# Fitting a nanobody to a DUF2087 domain

A tryptophan on a strand, in a site rich in acidic side chains, was the landmark of this target, a DUF2087 domain-containing protein from Bacillota. The binder was a nanobody. All structures and binding effects described here were computed, and only experiments could confirm them.

Target sequence: MEQKLNIKRFLDDSGRITQLPQKQKVRYALLEYLAEKFEIDCSYTERDVNDICNKWHTFEDYFLLRRELVDNGLLCRERDDSIYWKVPINTKERKVNDEY

Starting nanobody: EVQLLESGGGEVQPGGSLRLSCAASGFTISSYMMSWYRQAPGKQREWVSVISTGGRTQYAESVKGRFTISRDNAKNTLYLQMSSLRAEDTAVYYCAKMRIFVDPGGYDYWGQGTLVTVKP

Backbone model:
């Protein structure tokens, strides 16, 4: 059983991210949380990604969140940034969630 | 009417090769991300590979280096070249048209599948 990082202190009552901390593990856990707002079998425009990021954070910096999602391998995109998609995830993640 | 028709499945020895085809009609495959999935008996359907509109490809770790996804836009056909086949690759293979998020009336389309059997 992997220990889950407590990200709750960085979320408001609506589940929006209020800040990205510098500590790598917690920062990455928050980005994984944000990535959960994207569907695997779906493609997105850059505007769609911006809108989803805007919905789930409070500090008016969707550019930072989008860049972090791509840089950390949680989203992929075309070279011309026309289309984004969620990095396909191993089915192991789905199995673990079903067990808990 | 959107249709996807997989073909090219069959029985093969371990280490063998097959090429699967997915003929699409009712839409232009180069305008959508396209994927292959597979489902072995008694297991959940799993993702195999994807090709983006710009031609980027990604693969499940279990098939990386052995399978190649490609498309022929003139024939409106998606392909999966499979090599170094193993018993665990035995499954019904499906091609799929991925949904565009902004289109709320959009939905996933799947073919009927083509069976690949790798003999023990």
């Amino acid at each position: 059983m992997e220990q889950k990082l407590n990200i709750k202190r960085f979320l408001d009552d609506s589940g929006r991210i209020t800040q990205l901390p510098q500590k790598q593990k917690v920062r990455y856990a928050l980005l994984e949380y944000l990535a959960e707002k994207f569907e695997i079998d779906c493609s997105y425009t850059e505007r769609d990604v911006n809108d989803i990021c805007n919905k789930w954070h409070t500090f008016e910096d969707y550019f930072l969140l989008r860049r972090e999602l791509v840089d950390n391998g949680l989203l992929c995109r075309e070279r011309d940034d026309s289309i984004y998609w969620k990095v396909p995830i191993n089915t192991k993640e789905r199995k673990v969630n079903d067990e808990y | 009417e959107v249709q996807l028709l997989e073909s090219g499945g069959g029985e093969v020895q371990p280490g063998g090769s097959l090429r699967l085809s997915c003929a699409a009609s009712g839409f232009t495959i180069s305008s959508y991300m396209m994927s292959w999935y597979r489902q072995a008996p008694g297991k959940q359907r799993e993702w195999v590979s994807v090709i983006s509109t710009g031609g980027r490809t990604q693969y499940a770790e279990s098939v990386k280096g052995r399978f190649t996804i490609s498309r022929d836009n003139a024939k409106n056909t998606l392909y999966l070249q499979m090599s170094s086949l193993r018993a665990e690759d035995t499954a019904v293979y499906y091609c799929a048209k991925m949904r565009i998020f902004v289109d709320p009336g959009g939905y996933d389309y799947w073919g009927q599948g083509t069976l690949v059997t790798v003999k023990p």

Residues were numbered sequentially along each chain, not by an antibody scheme. At the start, the binder's CDR1 and CDR2 loops met the tryptophan, target W85, and CDR2 also hydrogen-bonded to target E78. CDR3 ran along the target loop from E39 to Y44. Each mutation was made in the best design so far, called the reference, and compared with it.

## 1. V102S

Binder V102, in CDR3, only grazed target D48. Changing it to serine was a predicted gain for binding, and this design became the reference. S102 hydrogen-bonded to D48, suggesting that a hydroxyl suited the carboxylate better than valine's methyl groups. The pose also shifted, taking binder R56 off target W85 and rearranging the backbone bonds of binder R99, so the new bond may have been only part of the reason.

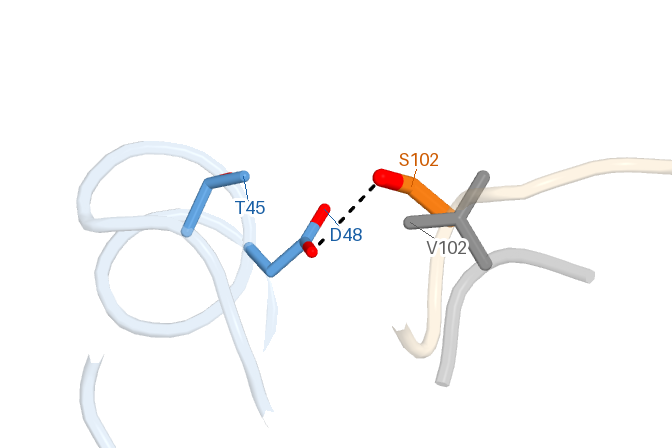
V102S near target T45 and D48, with the old side chain gray, the new one orange and target residues blue. Dashes in these pictures mark polar contacts in a single prediction; the discussion ignores those that don't recur across predictions.

## 2. R56G

Binder R56, in CDR2, hydrogen-bonded to the backbone of target R77. Consider R56G, which tended to worsen predicted binding and was dropped. Glycine made only faint contact with target E78, the binder shifted, and its Q58 lost a hydrogen bond to target W85. A long side chain probably helped anchor this edge of the interface.

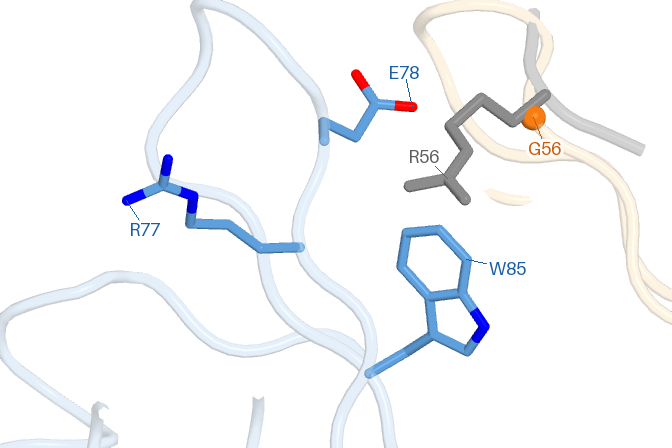
R56G beside target R77, E78 and W85.

## 3. T53W

Binder T53, in CDR2, hydrogen-bonded to target E78 through both backbone and side chain. T53W left the nanobody a far weaker binder in the prediction, with no reliable placement on the target, and the reference stood. Tryptophan removed the hydroxyl and was probably too bulky for a turn fitted closely around a carboxylate.

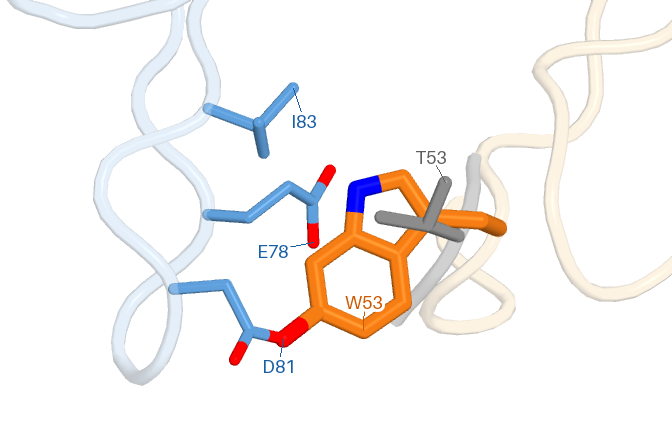
T53W with target E78, D81 and I83.

## 4. M98G

Binder M98, in CDR3, rested against target D41 and C42. With M98G, the nanobody was predicted to bind better than the reference, and the mutation was carried forward alongside V102S.

Glycine itself hardly reached D41, but the pose shifted. Binder S35 gained a hydrogen bond to D41, and binder R99 regained a backbone pairing with it. In exchange, R99 lost a backbone bond to target S43, and binder S102 lost its bond to target D48. Removing bulk may have let D41 settle among polar partners, an example of how giving up a contact can pay.

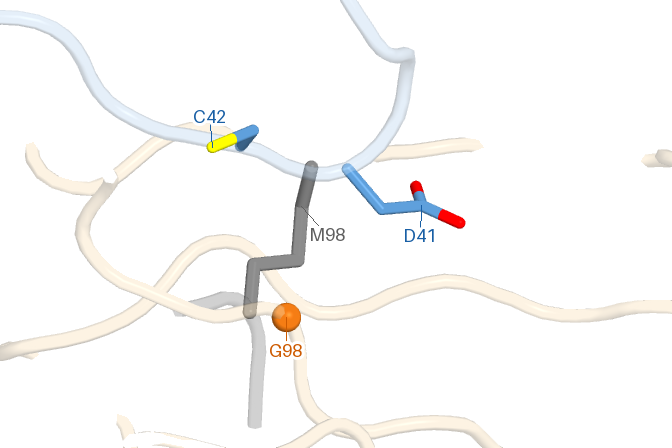
M98G next to target D41 and C42.

## 5. S52L

Binder S52, in CDR2, hydrogen-bonded to target E78 and lay against target W85. The computed effect of S52L was affinity-reducing, so serine stayed. Leucine touched both target residues but could not supply the hydrogen bond, and the backbone of binder G54 also let go of E78. Nonpolar contact seemed a poor substitute for donors around this carboxylate.

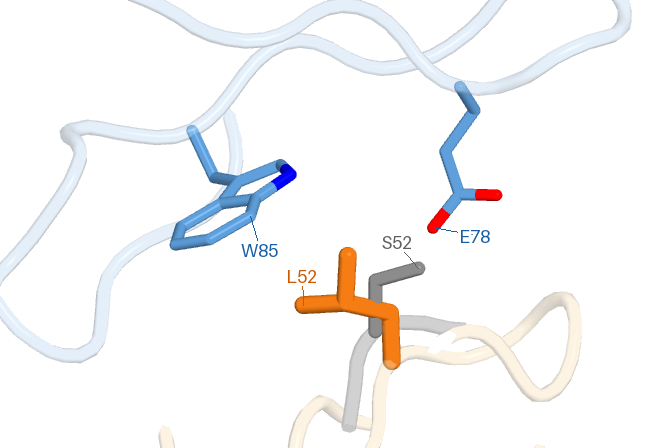
S52L with target E78 and W85.

## 6. I100M

Binder I100, in CDR3, brushed target C42 and S43. I100M was binding-neutral in the model and was not kept. Methionine made fuller contact with S43, but leaning on a small polar residue probably buried too little hydrophobic surface to matter.

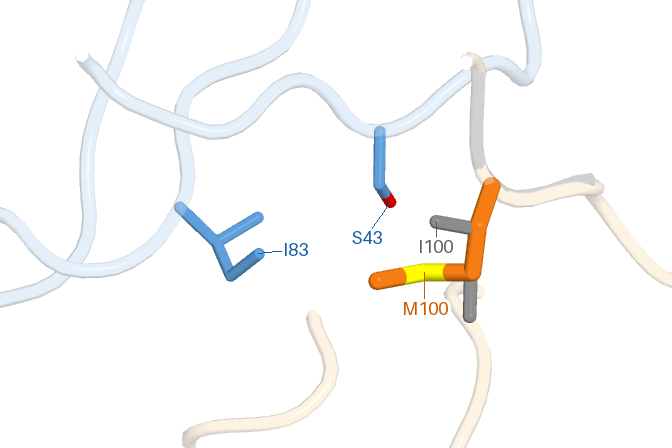
I100M near target S43 and I83.

## 7. R56K

In the current reference, binder R56 lay against target C76 and W85. Consider R56K, which tended to leave predicted binding alone, so the reference kept arginine. Lysine still touched C76 and hydrogen-bonded to the backbone of target R77. Together with the glycine result, this suggested that a long, positively charged donor was useful here, with no special need for arginine.

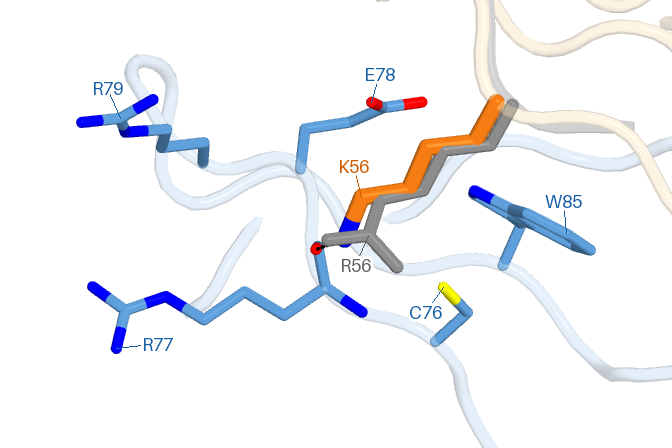
R56K among target C76, R77, E78, R79 and W85.

## 8. R99K

Binder R99, in CDR3, formed a salt bridge with target E39, leaned on target C42 and paired its backbone with those of target D41 and S43. R99K left an equally good binder by prediction and was not adopted. Lysine preserved all these interactions, probably because it offered similar reach and the same charge. New backbone hydrogen bonds, from binder W47 to target N90 and binder E61 to target E93, brought no evident benefit.

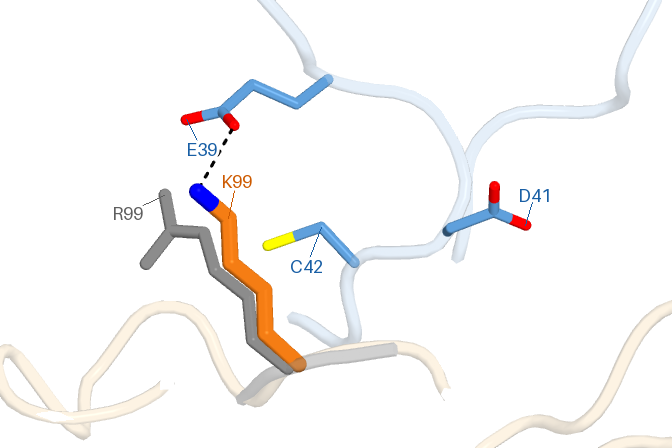
R99K beside target E39, D41 and C42.

## 9. M33K

Binder M33, in CDR1, nestled against target D41, C42 and W85. With M33K, the nanobody was expected to bind far more poorly than the reference, and the mutation was discarded. No dependable complex emerged. Although D41 might have seemed an inviting partner for lysine, the cost of burying a charge in this packed spot probably outweighed any attraction.

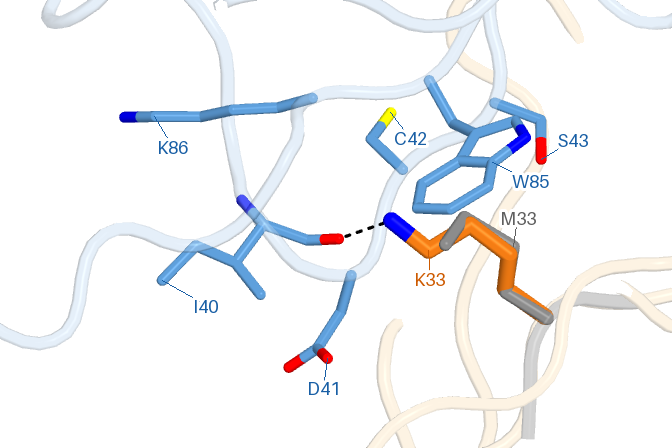
M33K among target I40, D41, C42, S43, W85 and K86.

## 10. Q58A

Binder Q58, in CDR2, sat against target W85. The predicted effect of Q58A was affinity-neutral, and the reference was unchanged. Alanine still reached W85, which suggested that the outer part of glutamine contributed little in this pose.

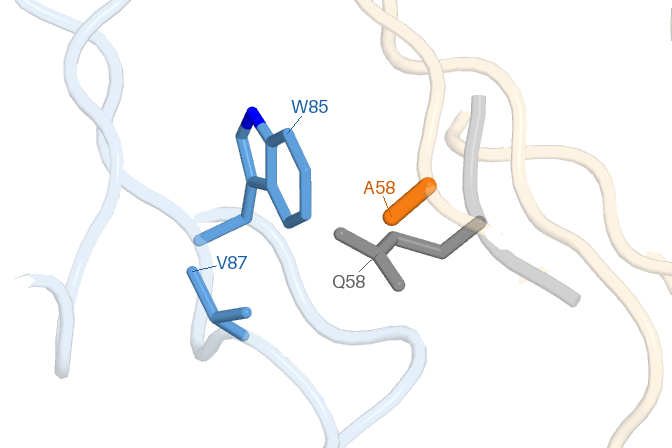
Q58A near target W85 and V87.

## 11. R99L

This design put leucine in place of binder R99, the salt-bridge partner of target E39. R99L was a large predicted loss for binding and was rejected. The variant could not be placed on the target with confidence. Since lysine had been tolerated, the likely cause was the missing positive charge, which a hydrophobic side chain could not replace.

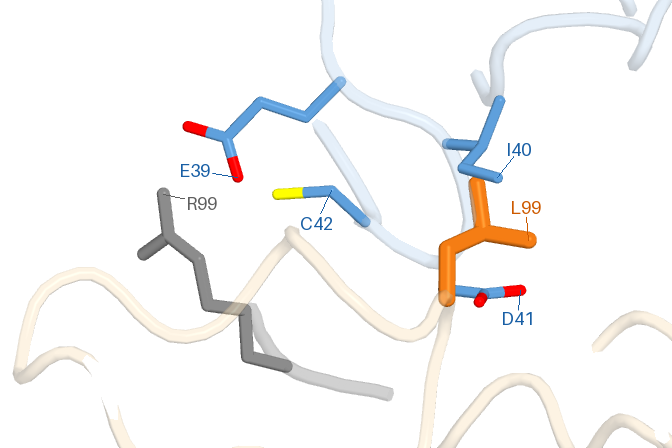
R99L laid onto the reference pose, with target E39, I40, D41 and C42.

## 12. S102T

Since design 4, binder S102 had made only glancing contact with target D48. Consider S102T, which left modelled binding about where it was and was not carried forward. Threonine likewise skimmed D48, so either small hydroxyl residue seemed acceptable. Elsewhere, binder W47 gained a backbone hydrogen bond to target N90, while binder D108 came close to the like charge of target D41.

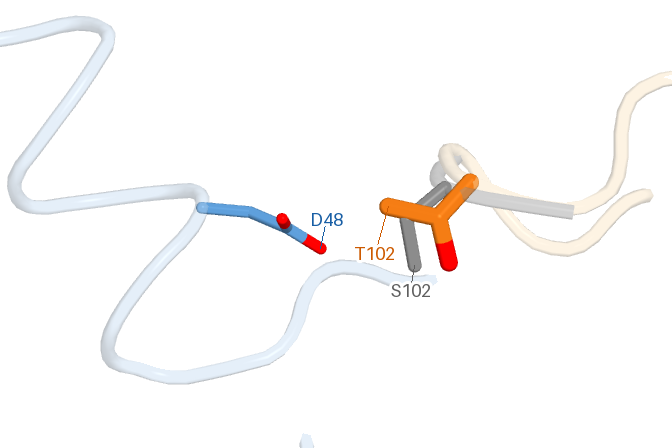
S102T next to target D48.

## 13. R99S

Serine was tried next at binder R99, which bridged to target E39 and lay along target C42. R99S left a much weaker predicted binder with no trustworthy pose, so arginine remained. Serine, like leucine, could in principle have made the backbone bonds. Polarity alone was apparently insufficient without a positive charge that reached E39.

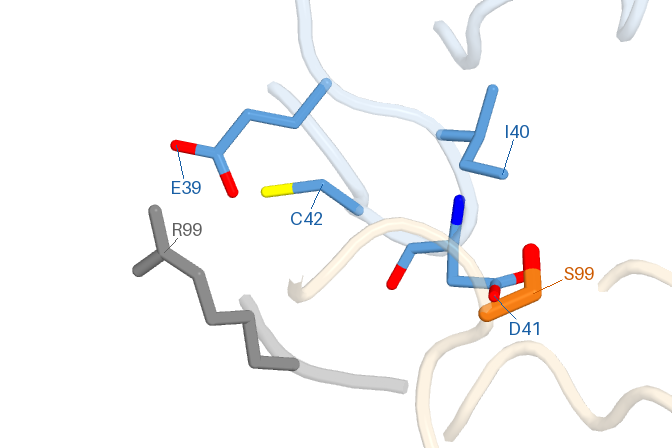
R99S laid onto the reference pose, with target E39, I40, D41 and C42.

## 14. Q58H

Binder Q58, in contact with target W85, was changed to histidine. Q58H was predicted to be on par with the reference and was set aside. The ring rested on target V87 instead. With glutamine, alanine and histidine faring alike, this position appeared permissive.

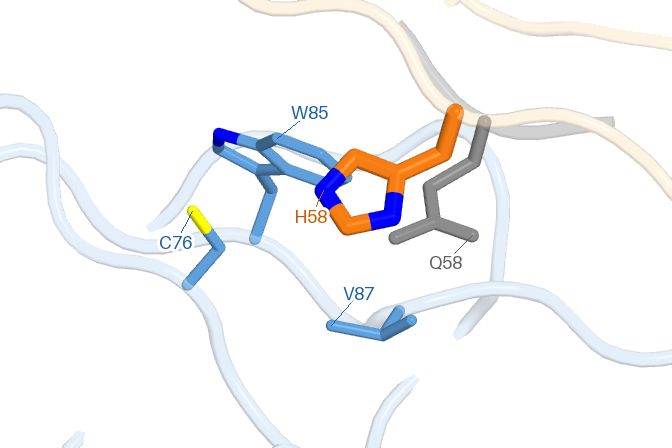
Q58H with target C76, W85 and V87.

## 15. M33A

Alanine shortened binder M33, which had touched target D41, C42 and W85. The computed effect of M33A was strongly affinity-reducing, and methionine was retained. The binding geometry became uncertain. Because alanine introduced no charge, the likely problem was the space left empty between the target's loop and its tryptophan.

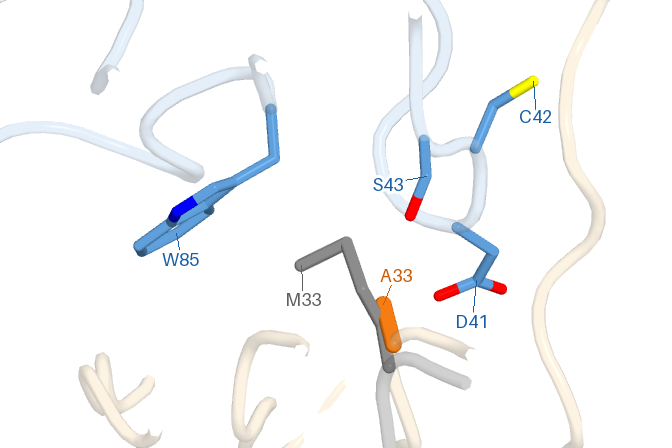
M33A beside target D41, C42, S43 and W85.

## 16. F101P

Binder F101, in CDR3, fitted against target C42, Y44, D48 and I52, and its backbone paired with that of target S43. F101P was a predicted loss for binding and was not kept. Proline held on to C42 and Y44 but lost the rest. Its small ring probably could not span the patch, and it lacked the amide hydrogen that a backbone needs to donate a bond.

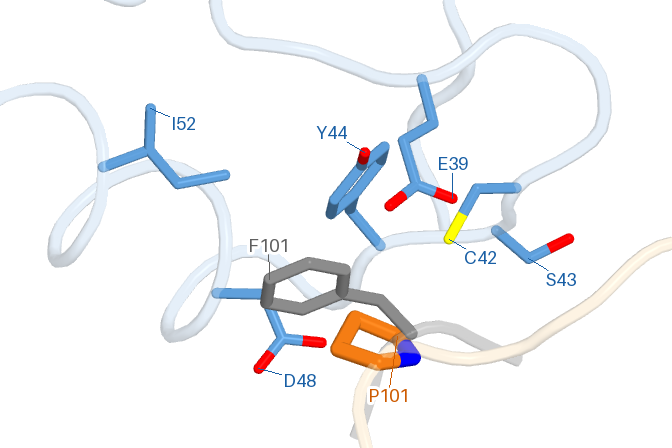
F101P among target E39, C42, S43, Y44, D48 and I52.

## 17. M33Y

An aromatic ring was tried where binder M33 met target D41, C42 and W85. Consider M33Y, which sharply worsened predicted binding and was dropped. No convincing arrangement of the complex was found. Tyrosine can stack on tryptophan, but its rigid ring probably did not fit a space that flexible methionine could follow.

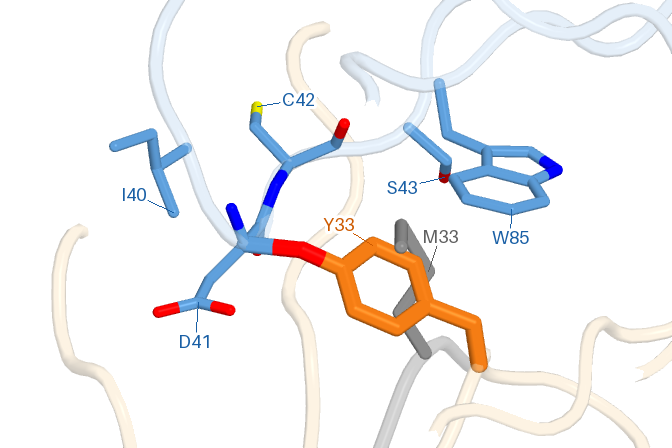
M33Y with target I40, D41, C42, S43 and W85.

## 18. M33W

Tryptophan offered a still larger surface to target D41, C42 and W85, the neighbors of binder M33. M33W left a far weaker binder in the model, again without a credible pose, and the reference stood. Crowding was the likely cause. With smaller, charged and aromatic replacements all disfavored, the site seemed to select for both shape and nonpolar character.

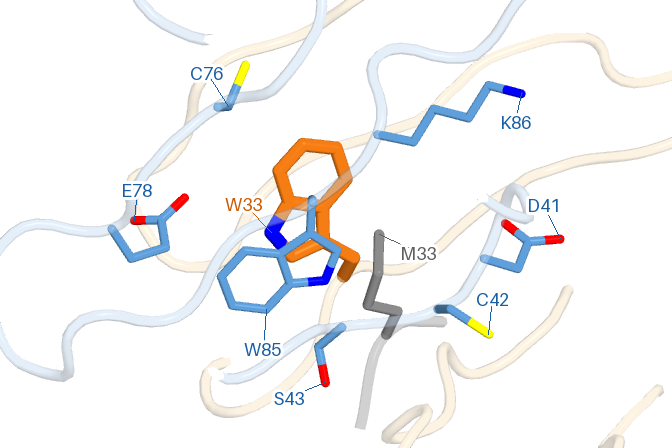
M33W among target D41, C42, S43, C76, E78, W85 and K86.

## 19. D108H

Binder D108, in CDR3, made only marginal contact with target D41. With D108H, the nanobody was predicted to bind better than the reference, and the mutation was kept. Histidine settled against D41. It probably helped by removing a negative charge near the target's carboxylate and by adding contact surface, although this design could not separate those effects.

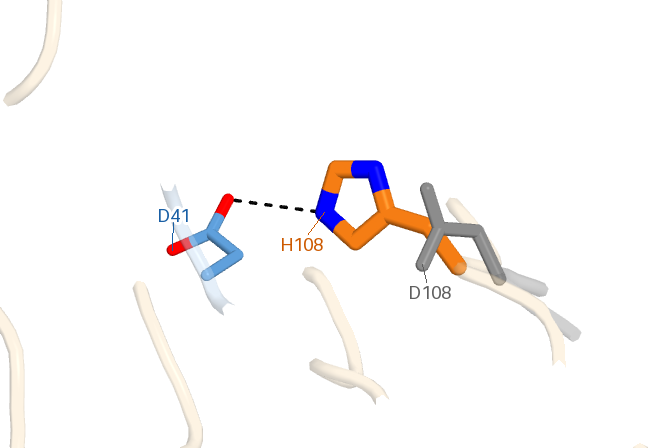
D108H next to target D41.

## The resulting nanobody

Design 19 was the best overall. It combined V102S, M98G and D108H, all in CDR3, and was predicted to bind far better than the starting nanobody, with a confidently modelled interface.

Final sequence: EVQLLESGGGEVQPGGSLRLSCAASGFTISSYMMSWYRQAPGKQREWVSVISTGGRTQYAESVKGRFTISRDNAKNTLYLQMSSLRAEDTAVYYCAKGRIFSDPGGYHYWGQGTLVTVKP

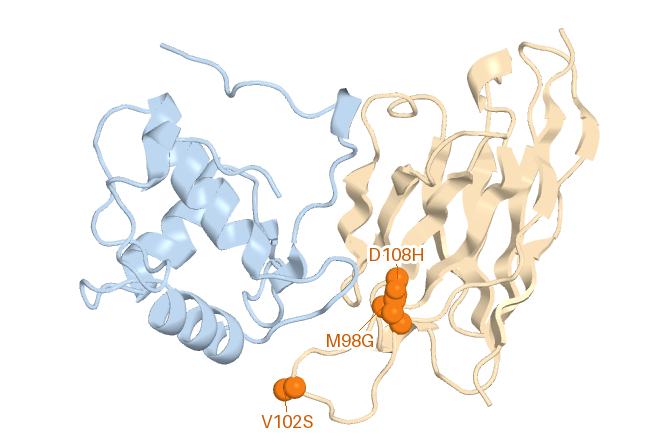
The whole final complex, with the target pale blue, the binder pale orange and the side chains that differ from the start as orange spheres.

## What the predictions favored

Along the target's E39 to Y44 loop, the predictions favored backbone pairing through binder positions 99 and 101. Position 99 needed a long, positive side chain, arginine or lysine, to meet target E39. At 101, phenylalanine spanned the patch from target C42 to I52. Target D41 was best served by hydrogen bonds from binder S35 and Y37, with glycine leaving room at 98 and histidine replacing the acid at 108.

Around target W85, methionine was the only acceptable residue of those tried at binder 33. Target E78 called for the small hydroxyl side chains and backbone donors of binder S52, T53 and G54, supported by arginine or lysine at 56. Binder 102 favored serine or threonine, while 58 and 100 tolerated the changes tested.

The predictions argued against shrinking, charging or enlarging binder 33, putting bulk at 52 or 53, stripping the side chain from 56, neutralizing 99 and placing proline at 101.